Scientist: The surface this antibody Fv covers is a stretch of β-strands and their connecting loops, on a TriTu family immunity protein from Capnocytophaga.

The target sequence is: MNTLSMIDVEPFIKEVLEKKIPEENIRSFGEHNQGIVVDFETETHLKRFTVWRDYLRCDYEALCIATDELSVYESEEFDNVEQLIGIFDRFYHNVSPSS

The starting binder is: VH: QVQLKESGPGLVAPSQSLSITCTVSGFSLTNNAVHWVRQPPGKGLEWLGIIARRGNTDYDSALMSRLSISKDNSKSQVFLKMNSLQSTDTAMYYCASKKYFSFHGLNYWGQGTLVTVSA VL: DVLMTQTPLSLPVSLGDQASISCRSSQIPVNKVDELALEWYLQKPGQSPKLLIYKVSNRFSGVPDRFSGSGSGTDFTLKISGVEAEDLGVYYCFQYIKGTGTFGGGTQLEIK

The predicted pose of the binder on its target:
Amino acid sequence: MNTLSMIDVEPFIKEVLEKKIPEENIRSFGEHNQGIVVDFETETHLKRFTVWRDYLRCDYEALCIATDELSVYESEEFDNVEQLIGIFDRFYHNVSPSS
Amino acid sequence: QVQLKESGPGLVAPSQSLSITCTVSGFSLTNNAVHWVRQPPGKGLEWLGIIARRGNTDYDSALMSRLSISKDNSKSQVFLKMNSLQSTDTAMYYCASKKYFSFHGLNYWGQGTLVTVSA
Amino acid sequence: DVLMTQTPLSLPVSLGDQASISCRSSQIPVNKVDELALEWYLQKPGQSPKLLIYKVSNRFSGVPDRFSGSGSGTDFTLKISGVEAEDLGVYYCFQYIKGTGTFGGGTQLEIK
Repeated sequence: MNTLSMIDVEPFIKEVLEKKIPEENIRSFGEHNQGIVVDFETETHLKRFTVWRDYLRCDYEALCIATDELSVYESEEFDNVEQLIGIFDRFYHNVSPSS
Repeated sequence: QVQLKESGPGLVAPSQSLSITCTVSGFSLTNNAVHWVRQPPGKGLEWLGIIARRGNTDYDSALMSRLSISKDNSKSQVFLKMNSLQSTDTAMYYCASKKYFSFHGLNYWGQGTLVTVSA
Repeated sequence: DVLMTQTPLSLPVSLGDQASISCRSSQIPVNKVDELALEWYLQKPGQSPKLLIYKVSNRFSGVPDRFSGSGSGTDFTLKISGVEAEDLGVYYCFQYIKGTGTFGGGTQLEIK
């Protein structure tokens, strides 16, 4: 079986994402009915990363601190935890998706 | 509990300057931007400008030569200054903000303060 | 300069009717986030404006589901299914893009 199940890996995903963000920059980190949501701040942006429980999909959005404008709003699918972590790393560092 | 309150001069003579203070409570100006909006009597809303949490400002292009927005984070106050007032600057003046970590629009508004410019 | 044109300027309705308010931006969006930068506000008589809709179609907390927003590009619509007395007032669309905010001219919803 090669299909990723969010139920089986969700605790691991939470632990990994929590460790990638400096504790002082995390504004909230929790679960809601639809999955994992982490709100955090970088030097330049207010950011939200959502991992959906029922779909192998994440959403990410950001507001530019300097302008208070929405600057990113995207959705991406993933096949495994490594891809999800890669998506988060690009988003955390303001890197556009690449092929 | 988030609150914003505008305090202004009420009546001002033409050609003079307007100064309005927005005092905020229940949130920090180091975490939140503040917008200024006005409404002439019987007319629509007009956006004036913004001061972002780090102090960057932007203004309506038609008014920018006469507008200045500043703030004092430690006093929880945002200031609007407008020079060279004319009767067309008579309006209710509002400050407005988002909640911290809100991807919503402007969900907190002050009650407004009326400024009348009369000869 | 950006213009936000609202139609109609005045919209008389009977309670229970559907109301539809249109907003057109003179600014052509260059990306998806510009397209999403559309909000709707209601101002009741003697009150400050209140946020209804953000990012085109998302209802703000506490806004009844009879309110719905839609649109893309430069054309946006607010619909109210089953208008109630508490819905009366002036509706404004708003965009904040590239450091510039612009309100529409307003649409007054009133009982006929």

Colleague: Every structure and binding outcome here is predicted, not measured. Numbering runs sequentially along each chain, without an antibody scheme. Binder residues carry VH or VL, and each round is compared with the incumbent, the best design so far.

Scientist: How would you categorise VH Ala52Ser + VL Val30Thr?

Colleague: Affinity-reducing, by prediction. The mutations add hydroxyl groups to CDR-H2 and CDR-L1. Neither the starting design nor this variant docks convincingly, so there are no reliable contacts to explain the drop. The start remains the incumbent.

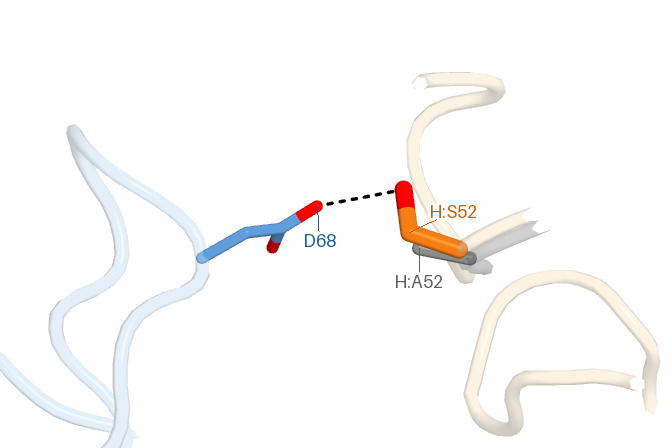
VH Ala52Ser near target Asp68, with the old binder overlaid on the new pose, the old side chain gray, the new one orange and the target blue. Throughout, dashed lines are the polar contacts of just the one model drawn; only those that persist from model to model count as bonds in the text.

Scientist: Which direction does binding move with VL Val33Ile?

Colleague: Downward, in the prediction. Isoleucine lengthens this branched CDR-L1 side chain by one carbon. The binder's placement stays uncertain, so I cannot say whether the extra bulk crowds anything. Valine stays.

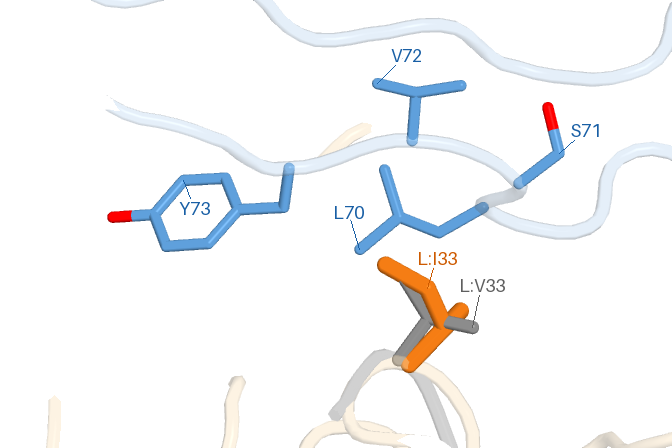
VL Val33Ile with target Leu70, Ser71, Val72 and Tyr73.

Scientist: How does the VH Ser102Asn variant bind compared with the incumbent?

Colleague: It is expected to bind about as well. One small polar residue in CDR-H3 gives way to a somewhat larger one, with no dependable pose for either. The mutation is not kept.

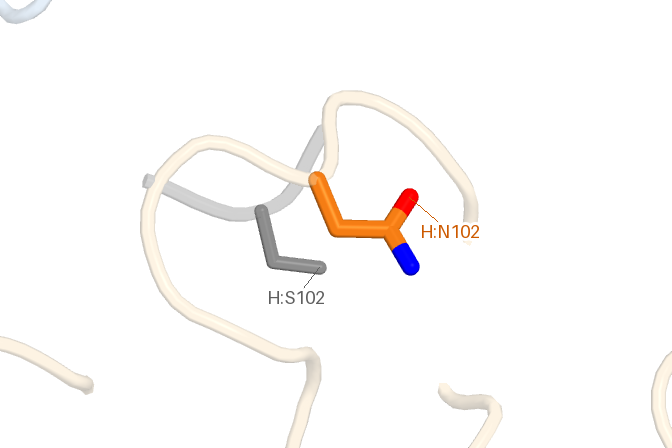
VH Ser102Asn, with no target residue close enough to draw.

Scientist: Does the binder attach better after VL Lys98Gly?

Colleague: No, it is predicted to attach about as before. CDR-L3 loses a long, positive side chain and gains backbone freedom. With neither version settled on the target, that says little about the position, and lysine stays.

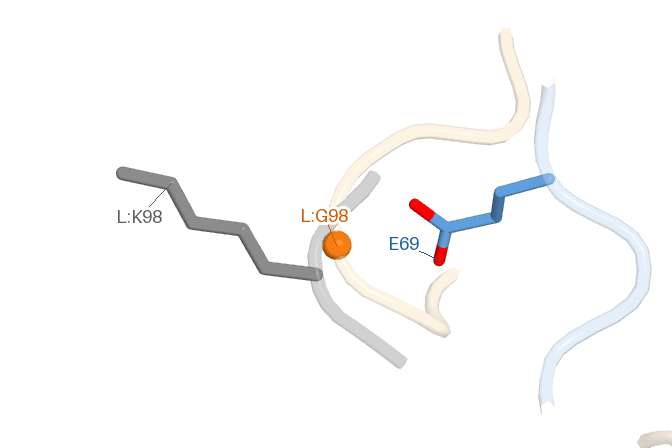
VL Lys98Gly with target Glu69.

Scientist: What category fits VH Arg54Lys + VH Asn56Arg + VH Tyr100Arg + VL Gly99Ser?

Colleague: Predicted to be affinity-reducing. The set adds positive charge to CDR-H2 and CDR-H3, removes an aromatic ring and replaces a flexible CDR-L3 glycine. No reliable pose emerges, and the loss cannot be assigned to any one mutation. All are discarded.

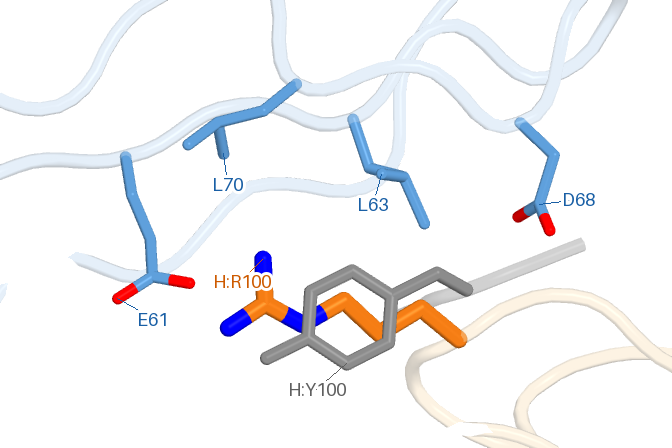
VH Tyr100Arg with target Glu61, Leu63, Asp68 and Leu70, the old binder overlaid on the new pose.

Scientist: Which way does VL Lys98Thr take binding?

Colleague: Downward, as modelled. Threonine is short, uncharged and branched next to the backbone, so it may suit the loop less well. The docking is still too uncertain for contacts to test that idea. We keep the starting design.

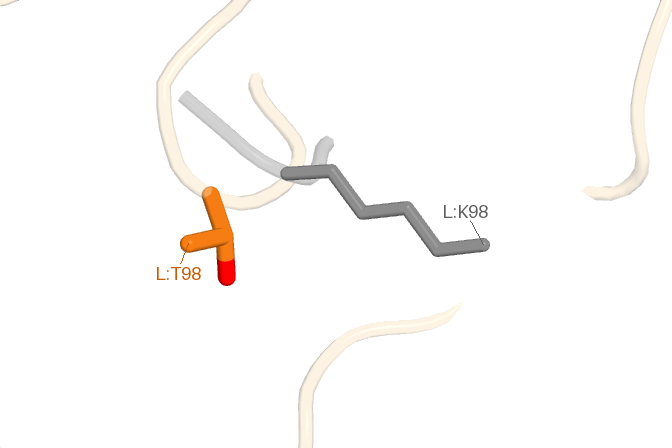
VL Lys98Thr, the old binder overlaid on the new pose, with no target residue in range.

Scientist: Describe how VH Asn31Asp + VH Ala52Ser + VH Asn56Asp + VL Tyr96Arg compares with the incumbent.

Colleague: It is predicted to bind more tightly, and a credible pose appears where there was none. VL Arg96, in CDR-L3, forms a salt bridge with target Glu69 and hydrogen-bonds to the backbone of target Thr67. Arginine suits such a site because its positive tip can donate hydrogen bonds to both carboxylates and backbone carbonyls, whereas tyrosine offers one neutral hydroxyl.

In CDR-H2, VH Ser52 and VH Asp56 rest against target Ala66. VH Asp31, in CDR-H1, makes no lasting contact. The arginine is a tempting explanation, but nothing isolates it, and VH Ala52Ser was also in an earlier losing pair. All four mutations enter the new incumbent.

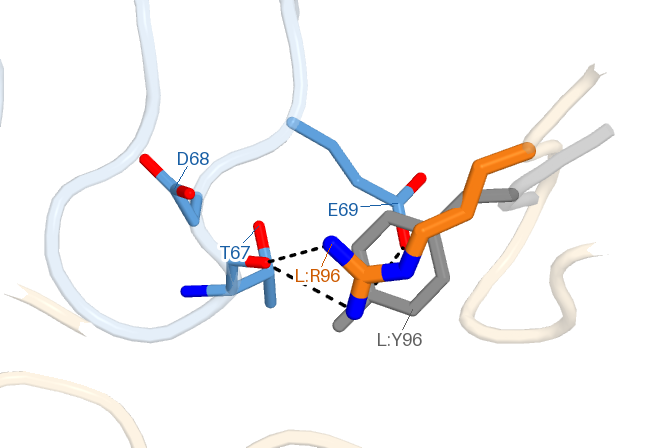
VL Tyr96Arg with target Thr67, Asp68 and Glu69.

Scientist: On this background, does VL Lys98Gly make the binder attach better?

Colleague: No, it is predicted to attach far less well. In the incumbent, the backbone of VL Lys98 hydrogen-bonds to target Glu69, while the variant has no trustworthy pose. Glycine has the backbone atoms for that bond, so I infer that lysine helps the loop present them. The same mutation may have looked harmless earlier because there was no settled interface to lose. Lysine is retained.

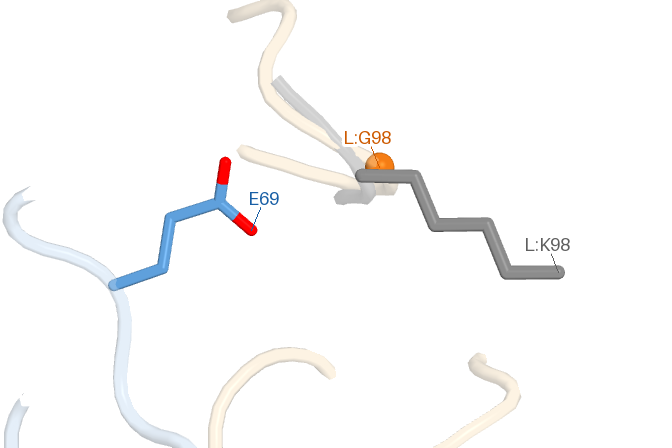
VL Lys98Gly with target Glu69, the variant overlaid on the earlier design's pose.

Scientist: How do you classify VH Ile50Leu + VL Leu36Ile?

Colleague: Affinity-enhancing, according to the prediction. Both swaps move a branch point without changing size or hydrophobic character. In CDR-H2, VH Ile50 lies against target Asp68, whereas leucine only grazes target Thr67 and Asp68. In CDR-L1, VL Ile36 keeps the leucine's packing against target Leu70 and Tyr73.

Elsewhere, VL Arg96 gains a hydrogen bond to the backbone of target Asp68, and VH Asp58 is no longer close to the like charge of target Glu69. A small shift in seating may therefore improve the polar fit, though neither mutation can claim it alone. Both are carried forward.

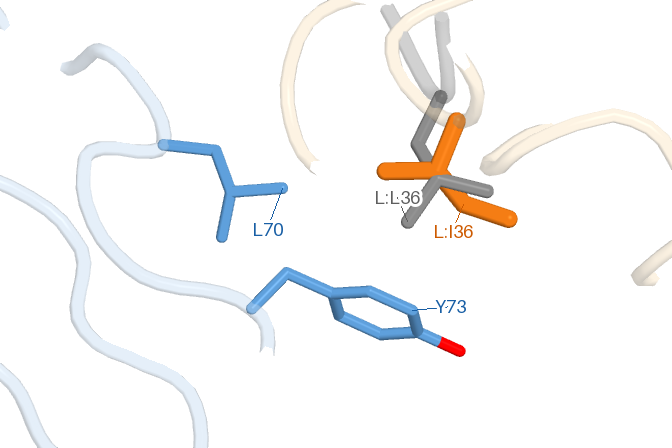
VL Leu36Ile with target Leu70 and Tyr73.

Scientist: With those in place, where does binding go with VL Lys98Gly?

Colleague: Steeply downward, in the model. The incumbent still has the backbone hydrogen bond from VL Lys98 to target Glu69, and glycine again leaves the docking unresolved. The adjustments elsewhere apparently cannot make up for what lysine gives this loop, so it stays.

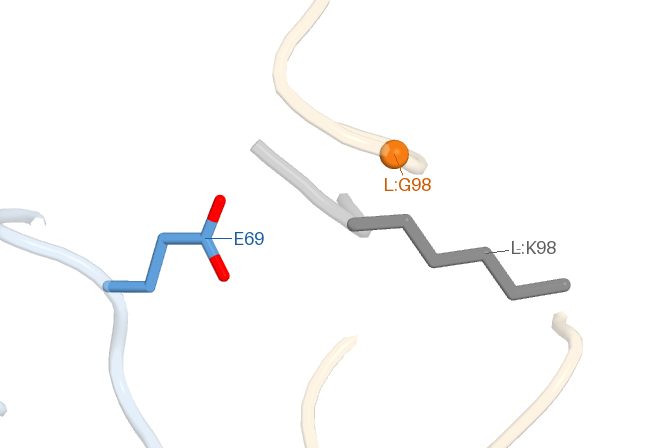
VL Lys98Gly with target Glu69.

Scientist: How does VH Arg54Met + VL Lys98Tyr bind relative to the incumbent?

Colleague: Far more weakly, by prediction. VH Arg54 in CDR-H2 leans on target Ile65, and VL Lys98 makes its backbone bond to target Glu69. The variant has no dependable pose in which to look for either contact. Methionine and tyrosine can both pack, but each removes a positive charge near an acid-rich surface. That may matter, although the two effects cannot be separated. The pair is dropped.

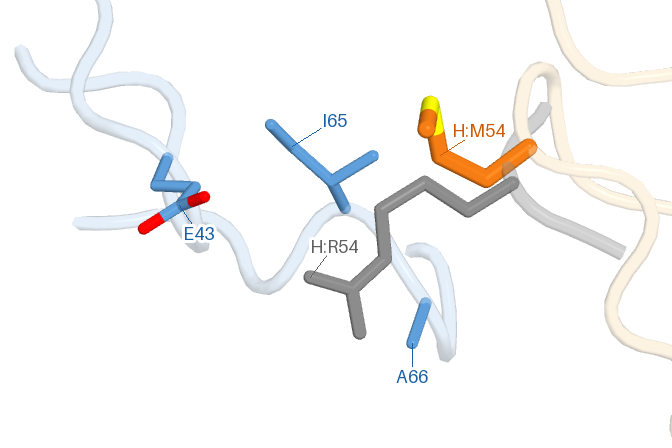
VH Arg54Met with target Glu43, Ile65 and Ala66.

Scientist: Is attachment better after VH Ser52Gly + VL Gly99Arg?

Colleague: No, it is predicted to be much weaker. VH Ser52 touches target Ala66, and the backbone of VL Gly99 hydrogen-bonds to target Glu69. After the changes, the binder cannot be placed with confidence.

Arginine near a glutamate sounds attractive, but glycine fits tight spaces and adopts backbone angles that other residues resist. Losing it could distort CDR-L3, while losing the serine could loosen CDR-H2. Either might be responsible, and the incumbent stands.

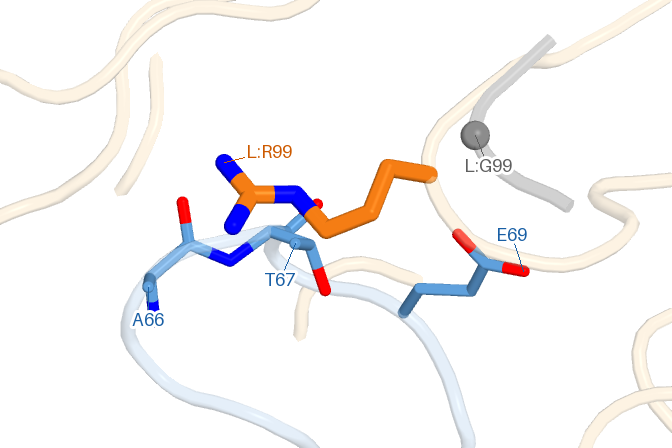
VL Gly99Arg with target Ala66, Thr67 and Glu69, the variant overlaid on the earlier design's pose.

Scientist: What is the category for VH Lys99Asp?

Colleague: Strongly affinity-enhancing, as computed. This reverses a charge in CDR-H3, yet neither lysine nor aspartate holds a steady contact with the target. The new contact is elsewhere, with VL Lys55 in CDR-L2 settling against target Tyr73.

The contacts do not account for so large a gain. Aspartate might help shape CDR-H3 or its fit against VL, but that is conjecture. This variant becomes the incumbent.

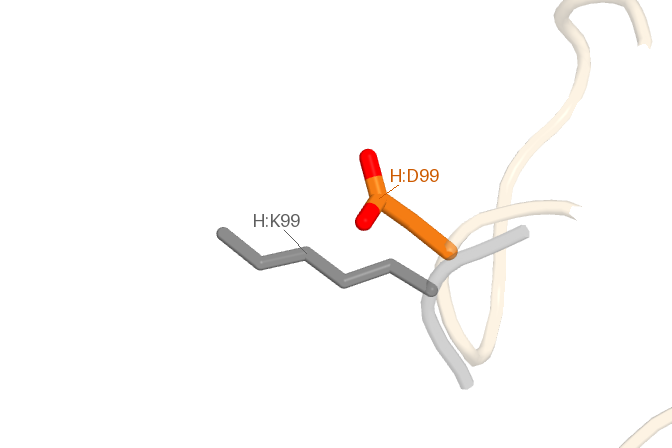
VH Lys99Asp, with no target residue near enough to show.

Scientist: In which direction does VH Leu50Glu move binding?

Colleague: Sharply downward, in the prediction. The incumbent's leucine now packs against target Thr67. Glutamate finds no stable partner, and the binder adopts a different pose. Isoleucine and leucine both sit uncharged beside the target segment carrying Asp68 and Glu69. An acid there plausibly suffers repulsion and is costly to strip of water. Leucine stays.

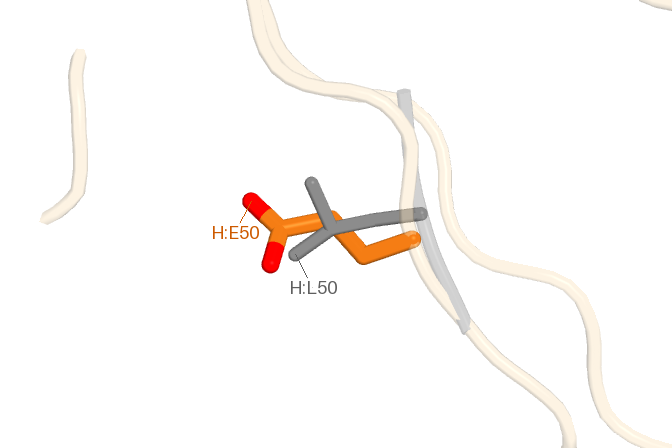
VH Leu50Glu, the old binder overlaid on the new pose, with no target residue close enough to draw.

Scientist: How does the VH Phe103Lys variant compare with the incumbent?

Colleague: It is expected to bind much more weakly. This CDR-H3 phenylalanine lies across target Leu46, Lys47, Arg48, Glu61, Ala62, Leu63 and Leu70. A flat, nonpolar ring suits the leucines and the carbon stems of the charged residues. Lysine gives up that patch, instead touching and hydrogen-bonding to target Tyr73.

The rest of the loop shifts its contacts too. VH Tyr100 loses its hydrogen bond to target Glu41, and VH Phe101 comes away from target Arg27 and Glu41. VH Lys98 gains a hydrogen bond to the backbone of target Asp68, but the new bonds apparently cannot replace the ring as an anchor. The mutation is rejected.

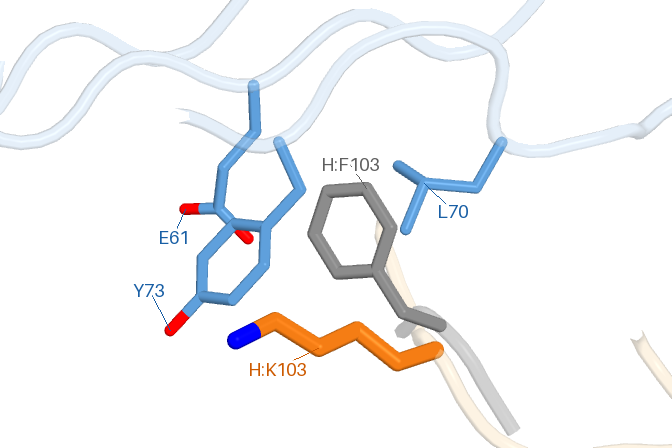
VH Phe103Lys with target Glu61, Leu70 and Tyr73, the old binder overlaid on the new pose.

Scientist: Which design comes out best overall?

Colleague: The one carrying VH Asn31Asp + VH Ile50Leu + VH Ala52Ser + VH Asn56Asp + VH Lys99Asp + VL Leu36Ile + VL Tyr96Arg. It is predicted to bind far better than the start, with a confidently modelled interface.

Its sequence is: VH: QVQLKESGPGLVAPSQSLSITCTVSGFSLTDNAVHWVRQPPGKGLEWLGLISRRGDTDYDSALMSRLSISKDNSKSQVFLKMNSLQSTDTAMYYCASKDYFSFHGLNYWGQGTLVTVSA VL: DVLMTQTPLSLPVSLGDQASISCRSSQIPVNKVDEIALEWYLQKPGQSPKLLIYKVSNRFSGVPDRFSGSGSGTDFTLKISGVEAEDLGVYYCFQRIKGTGTFGGGTQLEIK

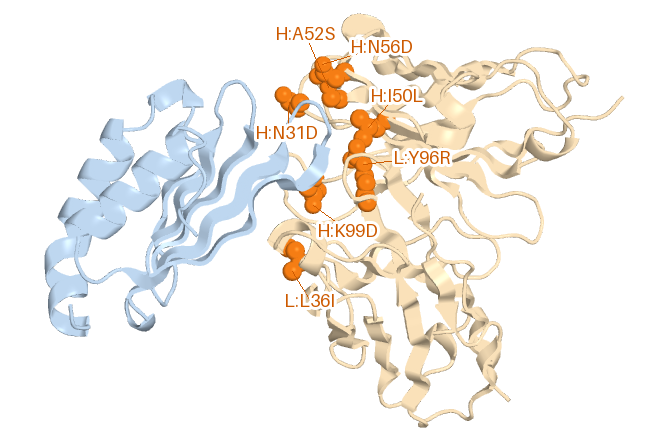
The whole final complex, with the target pale blue, the binder pale orange and the side chains that differ from the start as orange spheres.

Scientist: What does this target want from a binder?

Colleague: The predictions favor hydrophobic contact across its strands. The ring of VH Phe103 covers the patch around target Leu46 and Leu63, with VH Phe101 and VH Tyr100 reaching target Arg27 and Glu41. The branched side chains of VL Val33 and VL Ile36 meet target Leu70 and Tyr73.

They also favor well-placed partners for the target's acids. Target Asp68 takes VH His35 and VH Lys98. Target Glu69 takes VL Arg96 and the backbone of VL Lys98 and VL Gly99. Further salt bridges join VH Arg53 to target Glu41, VL Lys55 to target Glu61, and VL Lys32 to target Glu74. Many of these positions are never varied alone, so their roles rest on the modelled structure.

Beside the target loop at Ala66 and Thr67, the preferred design has a small serine at VH 52 and a nonpolar leucine at VH 50. The clearest things to avoid are glutamate at VH 50, lysine in place of the VH 103 ring, and glycine at VL 98. Adding positive charge indiscriminately is not favored either, since aspartate at VH 99 is predicted to do far better than lysine without any steady contact of its own.